# Mutations in a minibinder against a carboxymuconolactone decarboxylase-like protein

The target was a carboxymuconolactone decarboxylase-like domain-containing protein from leotiomyceta.

Target sequence: MTVKTLRGSQHLASIVTPSRYQRLALHASPSLPSKDGTSIKPDPEASARAELGSKMAKEFFGEEILADIRGQSREDLPSRIASEYVNETCFASYARPHLEFRERSLLNIAMLIALNRSNELRLHIRAALYNGLSREQICEACRHAMVYCGVPAGRTALLVASDVFAELDAKKSS

Starting binder, the first template: MDLEKDPEYWAIRREVRSEQQKIYDNAFLAAGLDSYDPLVWAKYFAEFLEDIDAIAEARWRAAQ

Predicted complex (target, then binder):
Amino acid sequence: MTVKTLRGSQHLASIVTPSRYQRLALHASPSLPSKDGTSIKPDPEASARAELGSKMAKEFFGEEILADIRGQSREDLPSRIASEYVNETCFASYARPHLEFRERSLLNIAMLIALNRSNELRLHIRAALYNGLSREQICEACRHAMVYCGVPAGRTALLVASDVFAELDAKKSS
Amino acid sequence: MDLEKDPEYWAIRREVRSEQQKIYDNAFLAAGLDSYDPLVWAKYFAEFLEDIDAIAEARWRAAQ
């Protein structure tokens, strides 16, 4: 039996049709003029980056992790600022090419170990598992970090990973 | 089986996402749009996800 080439190839051709390209070009918005120092206007580009970042964060974390993040957040000015700017800057940048989510997760884990950011490290170890890294790969990243960040930092990272794994194992038994 | 609970589905979806990323990057290049620009992606990300979801579900169903 012939294997169709087929689903992917046929879908690829349908996605890149001229009409799809024309839609891309047609939706470019002109910049609105503004006067220097005379008015403050909404920044639609920043809003578009924040909206992309919000959708990208959902893709990167998945619904369960994202729900936990939201449950720990308050509905106040500091929390709104943090969420909106993280989406506008951090997660909007995940659309850039060359690094897949699992590669970004390894990079994030390494940086968070070096910065001693255990709360964020916990979150990104969960994200790494969601994005297809194995527990063994996460532990090896922590071990590798000992070489560059010192034993205490890497040991703390391994303890955080142990806590995350235990939490996930407890959820599977319920 | 509920596809969202099947680890095989999520492995397929990750592969489809990687493939679709390359297609969209190339489509942006052909259209003269900068795939490094988040504003370009902001306009088309919903379609990108719809394509991923549709292809991944179809591929998963074919593998059952």
């Amino acid at each position: 039996m012939t294997v169709k080439t087929l689903r992917g190839s046929q879908h690829l051709a349908s996605i890149v049709t001229p009409s799809r390209y024309q839609r891309l070009a047609l939706h470019a918005s002109p910049s609105l003029p503004s006067k220097d120092g005379t008015s403050i206007k909404p920044d639609p580009e920043a809003s578009a980056r924040a909206e992309l970042g919000s959708k990208m964060a959902k893709e990167f974390f998945g619904e369960e992790i994202l729900a936990d993040i939201r449950g720990q957040s308050r509905e106040d000015l500091p929390s709104r600022i943090a969420s909106e700017y993280v989406n506008e800057t951090c997660f909007a940048s995940y659309a850039r090419p060359h690094l897949e989510f699992r590669e970004r997760s390894l990079l994030n884990i390494a940086m968070l170990i070096a910065l001693n950011r255990s709360n964020e490290l916990r979150l990104h170890i969960r994200a790494a598992l969601y994005n297809g890294l194995s527990r063994e790969q996460i532990c090896e990243a922590c071990r590798h970090a000992m070489v560059y960040c010192g034993v205490p930092a890497g040991r703390t990272a391994l303890l955080v990973a142990s806590d995350v794994f235990a939490e996930l194992d407890a959820k599977k038994s319920s | 089986m509920d596809l969202e609970k099947d680890p095989e589905y999520w492995a397929i979806r990750r592969e489809v996402r990687s493939e679709q990323q390359k297609i969209y990057d190339n489509a942006f290049l052909a259209a003269g749009l900068d795939s490094y620009d988040p504003l370009v992606w902001a306009k088309y990300f919903a379609e990108f996800l719809e394509d991923i979801d549709a292809i991944a579900e179809a591929r998963w169903r074919a593998a059952q």

All structures and binding effects described here were computed, not measured.

## 1. Phe28 to Trp

Mutating Phe28 to Trp, in the binder's first helix, reduced predicted binding. Phenylalanine had only grazed target Leu24. The variant could not be placed reliably, leaving it unclear whether the larger ring was too bulky.

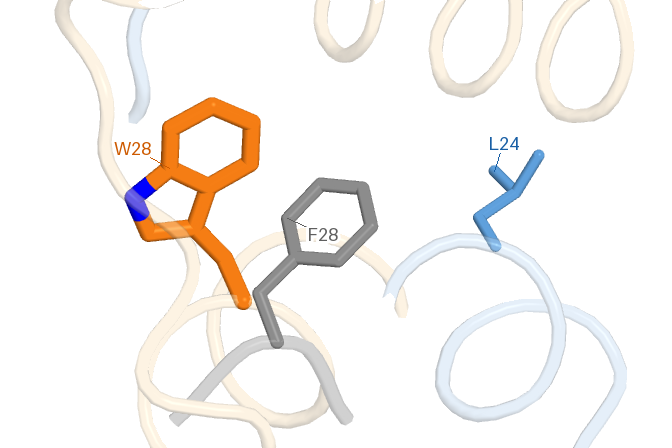
Phe28 to Trp beside target Leu24, with the old side chain gray, the new one orange and the target residue blue. Each close-up shows one of several predicted models, with close polar atoms joined by dashes; the description keeps to bonds found in a majority of the models.

## 2. Asp25 to Tyr

Asp25 to Tyr, also in the first helix, gave a poorer predicted binder. Aspartate had lain at the edge of target Pro97, and no dependable model of the variant emerged to explain the loss.

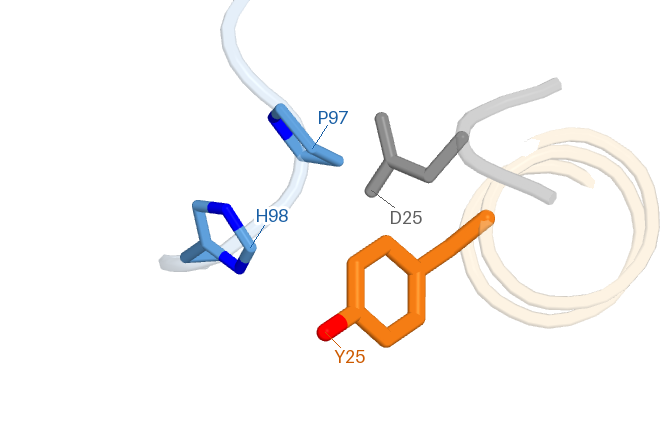
Asp25 to Tyr, with target Pro97 and His98.

## 3. Tyr44 to Phe

With Tyr44 to Phe, in the second helix, the modelled interaction got weaker. Tyrosine had rested against target Leu24 and hydrogen-bonded to its backbone. Losing the hydroxyl was a plausible cause, although the variant's placement was uncertain.

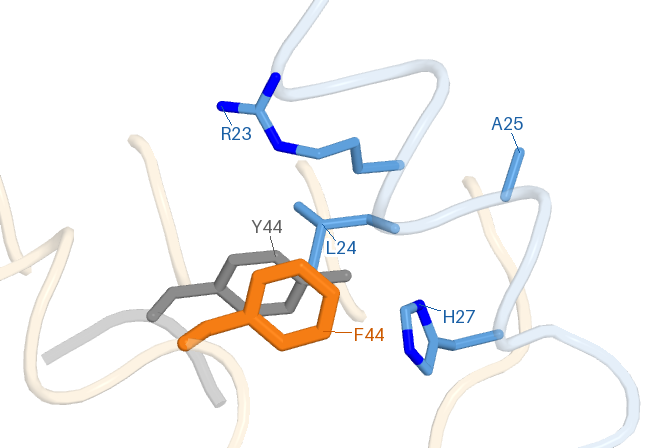
Tyr44 to Phe, with target Arg23, Leu24, Ala25 and His27.

## 4. Phe45 to Tyr

Phe45 to Tyr, in the second helix, improved predicted binding, and this variant became the template. Both rings lay against target Leu52, Lys55, Met56 and Glu59, though the binder shifted. A hydroxyl may suit this partly hydrophobic, partly charged patch, but no new contact accounted for the gain.

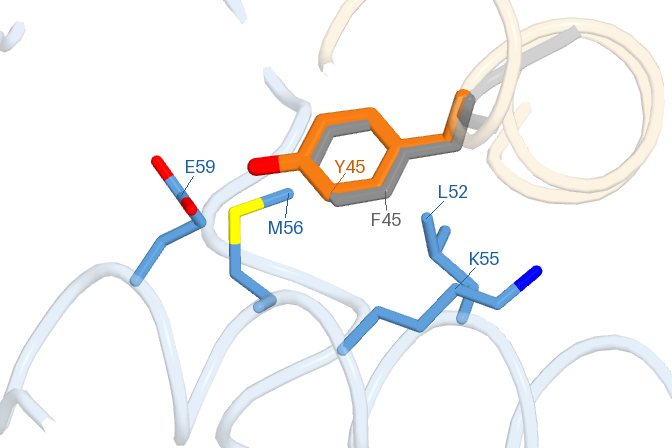
Phe45 to Tyr among target Leu52, Lys55, Met56 and Glu59, with the old binder superimposed on the new pose.

## 5. Glu19 to Arg

Glu19 to Arg, in the first helix, left predicted binding essentially unchanged, so the template was retained. Neither side chain engaged the target consistently, which probably made the charge reversal tolerable. The binder moved, bringing its Leu33 against target Tyr21.

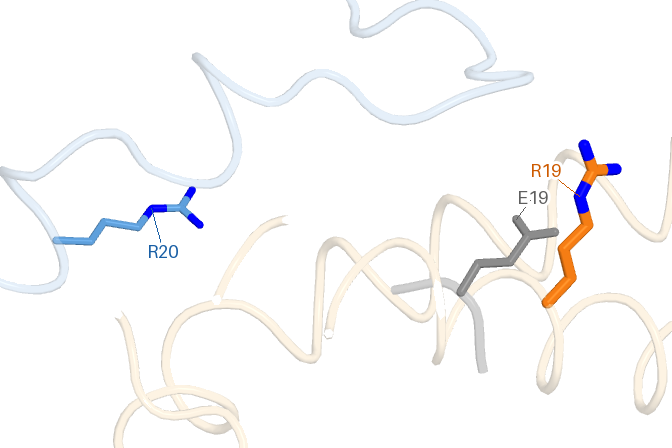
Glu19 to Arg, with target Arg20.

## 6. Arg14 to Ser and Tyr45 to Trp

Combining Arg14 to Ser with Tyr45 to Trp, one in each helix, gave a comparable predicted binder, and neither mutation was kept. Arginine had hydrogen-bonded to the backbone of target Tyr130 and lain against Asn131 and Gly132; serine bonded to the backbones of Tyr130 and Asn131. Tryptophan kept the tyrosine's partners except target Leu52.

In the shifted complex, binder Lys22 gained a salt bridge to target Glu100, while binder Tyr36 lost target Pro97 and His98. Gains and losses may have cancelled.

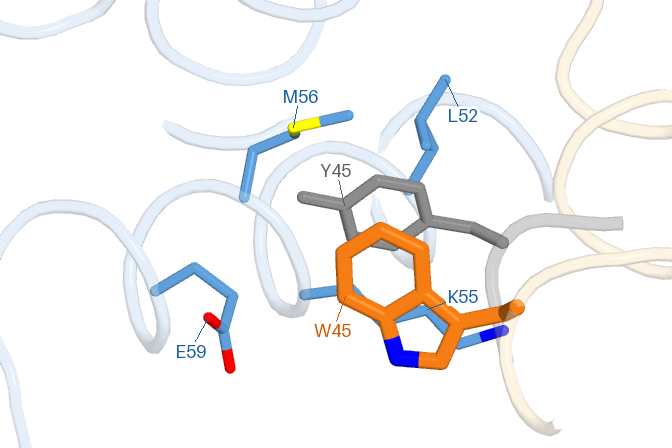
Tyr45 to Trp, with target Leu52, Lys55, Met56 and Glu59.

## 7. Leu39 to Lys and Glu47 to Lys

Leu39 to Lys with Glu47 to Lys, both in the second helix, greatly reduced predicted binding. Leucine had packed against target Glu45, whereas glutamate had only brushed target Tyr21. Lost hydrophobic packing or added positive charge might have been responsible, but the variant had no reliable placement and the two mutations could not be separated.

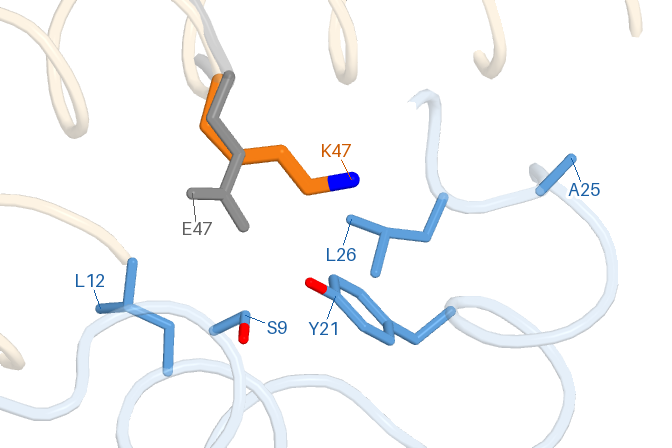
Glu47 to Lys overlaid on the earlier design's pose, with target Ser9, Leu12, Tyr21, Ala25 and Leu26.

## 8. Arg13 to Tyr

Arg13 to Tyr, in the first helix, produced a far poorer predicted binder. Arginine had formed a salt bridge with target Glu59, which a neutral ring cannot replace. That loss probably mattered, though the variant's own contacts could not be established.

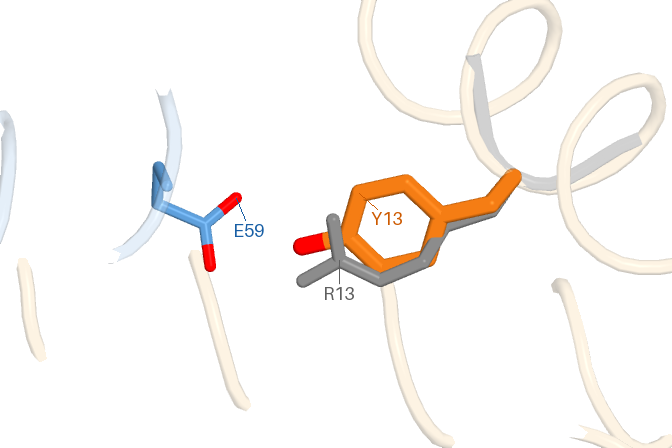
Arg13 to Tyr overlaid on the earlier design's pose, with target Glu59.

## 9. Ala46 to Asp

With Ala46 to Asp, in the second helix, the modelled interaction got stronger, and the mutation joined Tyr45 in the template. Alanine had scarcely reached target Lys55, whereas aspartate formed a salt bridge with it as the binder repositioned. Pairing this lysine with an opposite charge was the likely benefit.

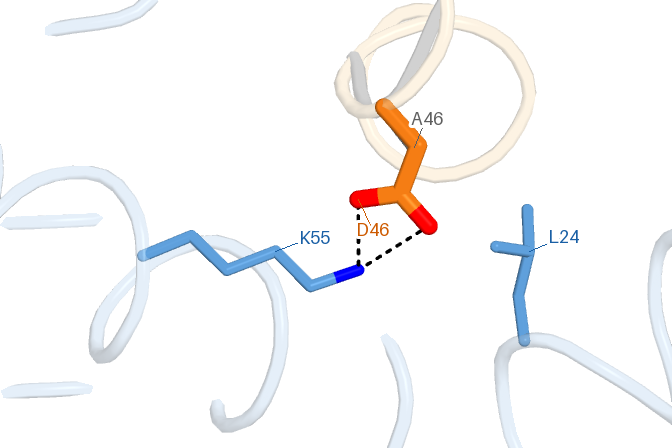
Ala46 to Asp with target Leu24 and Lys55, the old binder superimposed on the new pose.

## 10. Trp10 to Arg

Trp10 to Arg, in the first helix, was superior by the score and was carried forward. Tryptophan had made only marginal contact with target Tyr130. In an altered pose, arginine both lay against that tyrosine and hydrogen-bonded to it, suggesting that a flexible chain with a polar tip fitted better than a rigid indole.

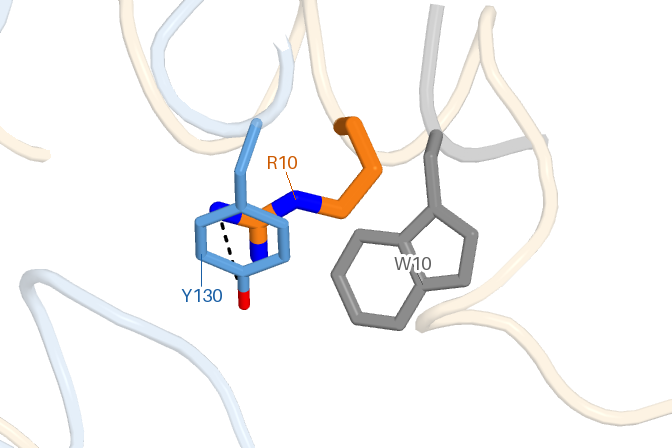
Trp10 to Arg, with target Tyr130.

## 11. Ser35 to Pro

Ser35 to Pro, in the loop between the helices, was inferior to the template by the score. Serine had skimmed target Ala95 and Pro97, and proline added only a glancing contact with target Arg96. The contacts did not explain the result; proline may have constrained the loop unfavorably.

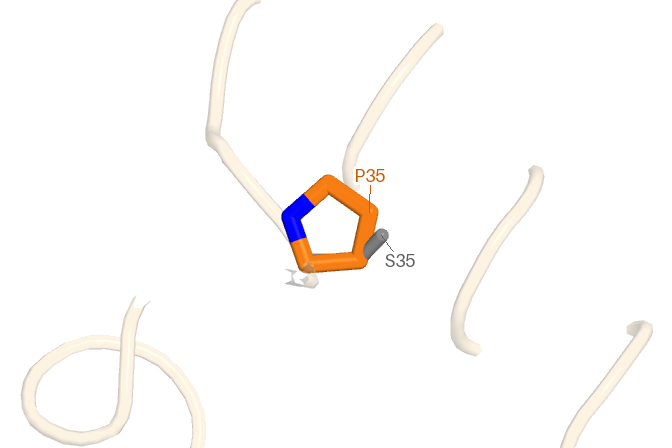
Ser35 to Pro, with the old binder superimposed on the new pose and no target residue near enough to draw.

## 12. Arg13 to Asn

Predicted binding was reduced by Arg13 to Asn. The short, neutral amide made no lasting target contact, and target Glu59 lost its salt bridges to both binder position 13 and binder Arg17. New packing of binder Ile23 against target Leu12, and binder Pro38 against target Arg49, apparently did not compensate. Like the tyrosine variant, this pointed to a need for positive charge at position 13.

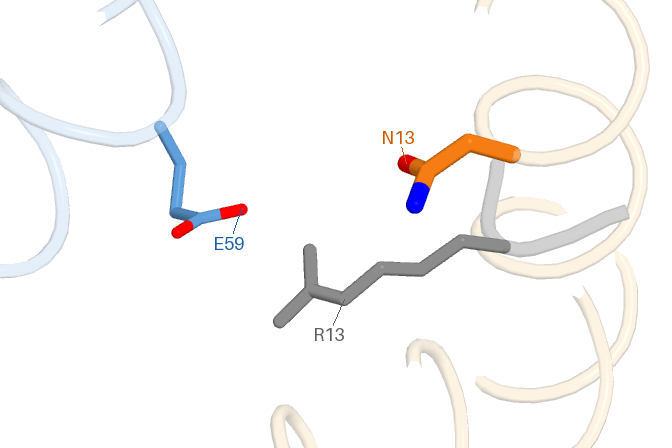
Arg13 to Asn, with target Glu59.

## 13. Arg10 to Ile

The modelled interaction got weaker on mutating Arg10 to Ile. Isoleucine still rested against target Tyr130 but could not hydrogen-bond to it, and binder Glu4 came close to the like-charged target Glu63. Together with the earlier tryptophan, this suggested that hydrophobic bulk was a poor substitute for arginine's polar tip.

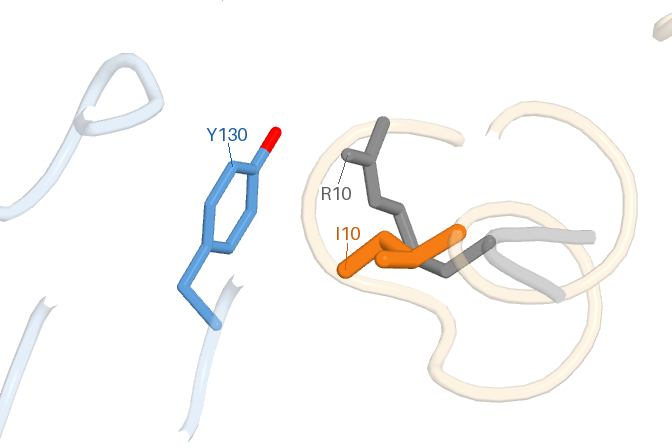
Arg10 to Ile, with target Tyr130.

## 14. Asp25 to Tyr and Pro38 to Val

Asp25 to Tyr together with Pro38 to Val gave a better predicted binder, which became the template. Tyrosine packed against target Pro97, which aspartate had hardly reached. In the second helix, valine settled against target Arg49, replacing proline's faint contacts with target Arg49, Leu52 and Ala92. Binder Ala42 also moved from target Ala48 to Leu52.

Closer packing may explain the gain, but neither mutation could be credited individually. Asp25 to Tyr alone had been unfavorable in the starting binder, so its effect may have depended on, or been outweighed by, its sequence context.

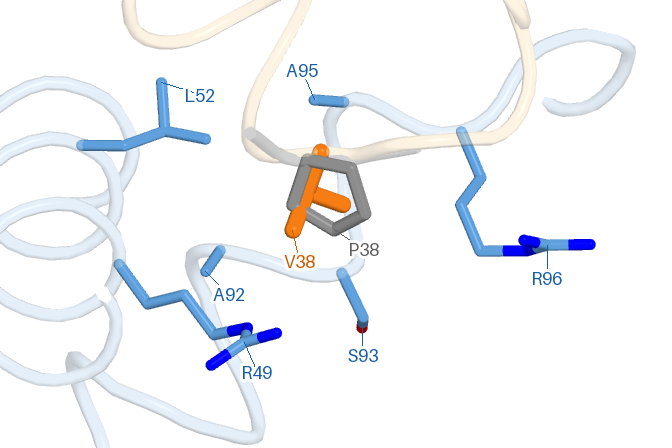
Pro38 to Val with target Arg49, Leu52, Ala92, Ser93, Ala95 and Arg96, the old binder superimposed on the new pose.

## 15. Glu4 to Asp

Glu4 to Asp, in the binder's N-terminal loop, was about level with the template by the score and was not adopted. Both acids hydrogen-bonded to target Tyr130. Aspartate also packed against it, and binder Arg14 gained a hydrogen bond to the backbone of target Asn131, without evident benefit.

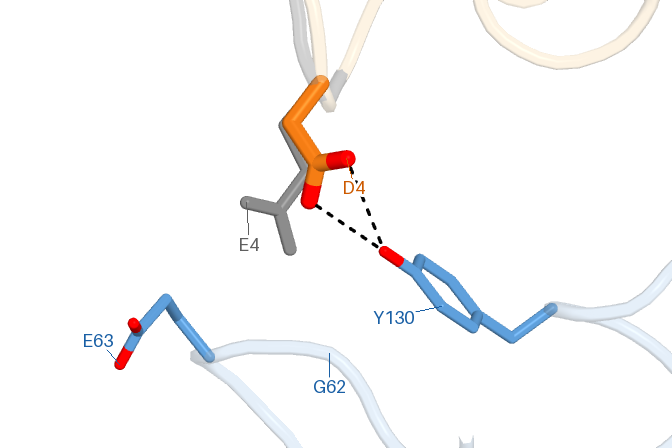
Glu4 to Asp, with target Gly62, Glu63 and Tyr130.

## 16. Glu47 to Arg

Predicted binding was practically unchanged by Glu47 to Arg, and the template stood. Glutamate had no persistent target partner in this template, whereas arginine hydrogen-bonded to the backbone of target Ile15. The binder shifted, setting its Tyr24 against that isoleucine but its Glu4 against target Glu63, where repulsion may have offset the gains. This tolerance of positive charge hinted, without proof, that Leu39 to Lys had been the costlier mutation in variant 7.

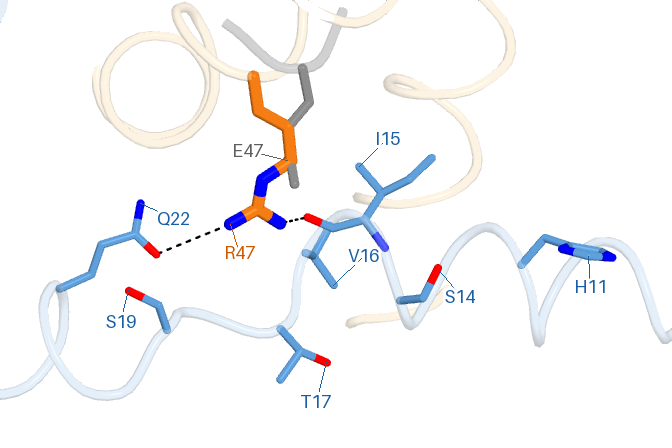
Glu47 to Arg, with target His11, Ser14, Ile15, Val16, Thr17, Ser19 and Gln22.

## The final design and what the predictions favored

Variant 14 was the best overall and a far better predicted binder than the starting design, with a confidently modelled interface. It carried Trp10 to Arg, Asp25 to Tyr, Pro38 to Val, Phe45 to Tyr and Ala46 to Asp.

Final sequence: MDLEKDPEYRAIRREVRSEQQKIYYNAFLAAGLDSYDVLVWAKYYDEFLEDIDAIAEARWRAAQ

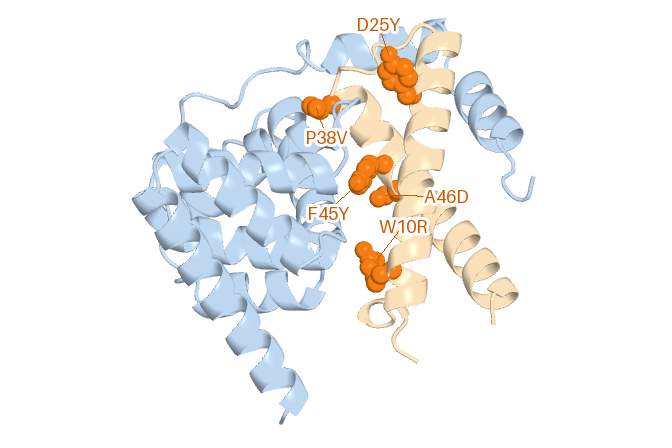
The final complex, with the target pale blue, the binder pale orange and side chains that differ from the start as orange spheres.

The predictions favored long, basic side chains along the binder's first helix: Arg13 and Arg17 paired with target Glu59, and Arg10 both packed against and hydrogen-bonded to target Tyr130. Binder Glu4 and Arg14 also bonded to that tyrosine, although these positions seemed more permissive, and binder Ser18 bonded to target Glu100.

On the second helix, they favored tyrosine at position 45, over target Leu52, Lys55 and Met56, and an acid at position 46, opposite Lys55. Nonpolar binder residues Val38, Leu39, Trp41, Ala42 and Leu49 supplied the surrounding packing. Binder Tyr36 lay along the target loop from Arg96 to His98, joined at Pro97 by binder Tyr25. Most of these supporting residues were not varied individually.

The predictions disfavored neutral replacements for Arg13, hydrophobic residues at position 10, tryptophan at 28, proline at 35, removal of the Tyr44 hydroxyl, and lysines at 39 and 47 together. Extra contacts alone did not ensure improved predicted binding, particularly when existing ones were lost or like charges were brought together.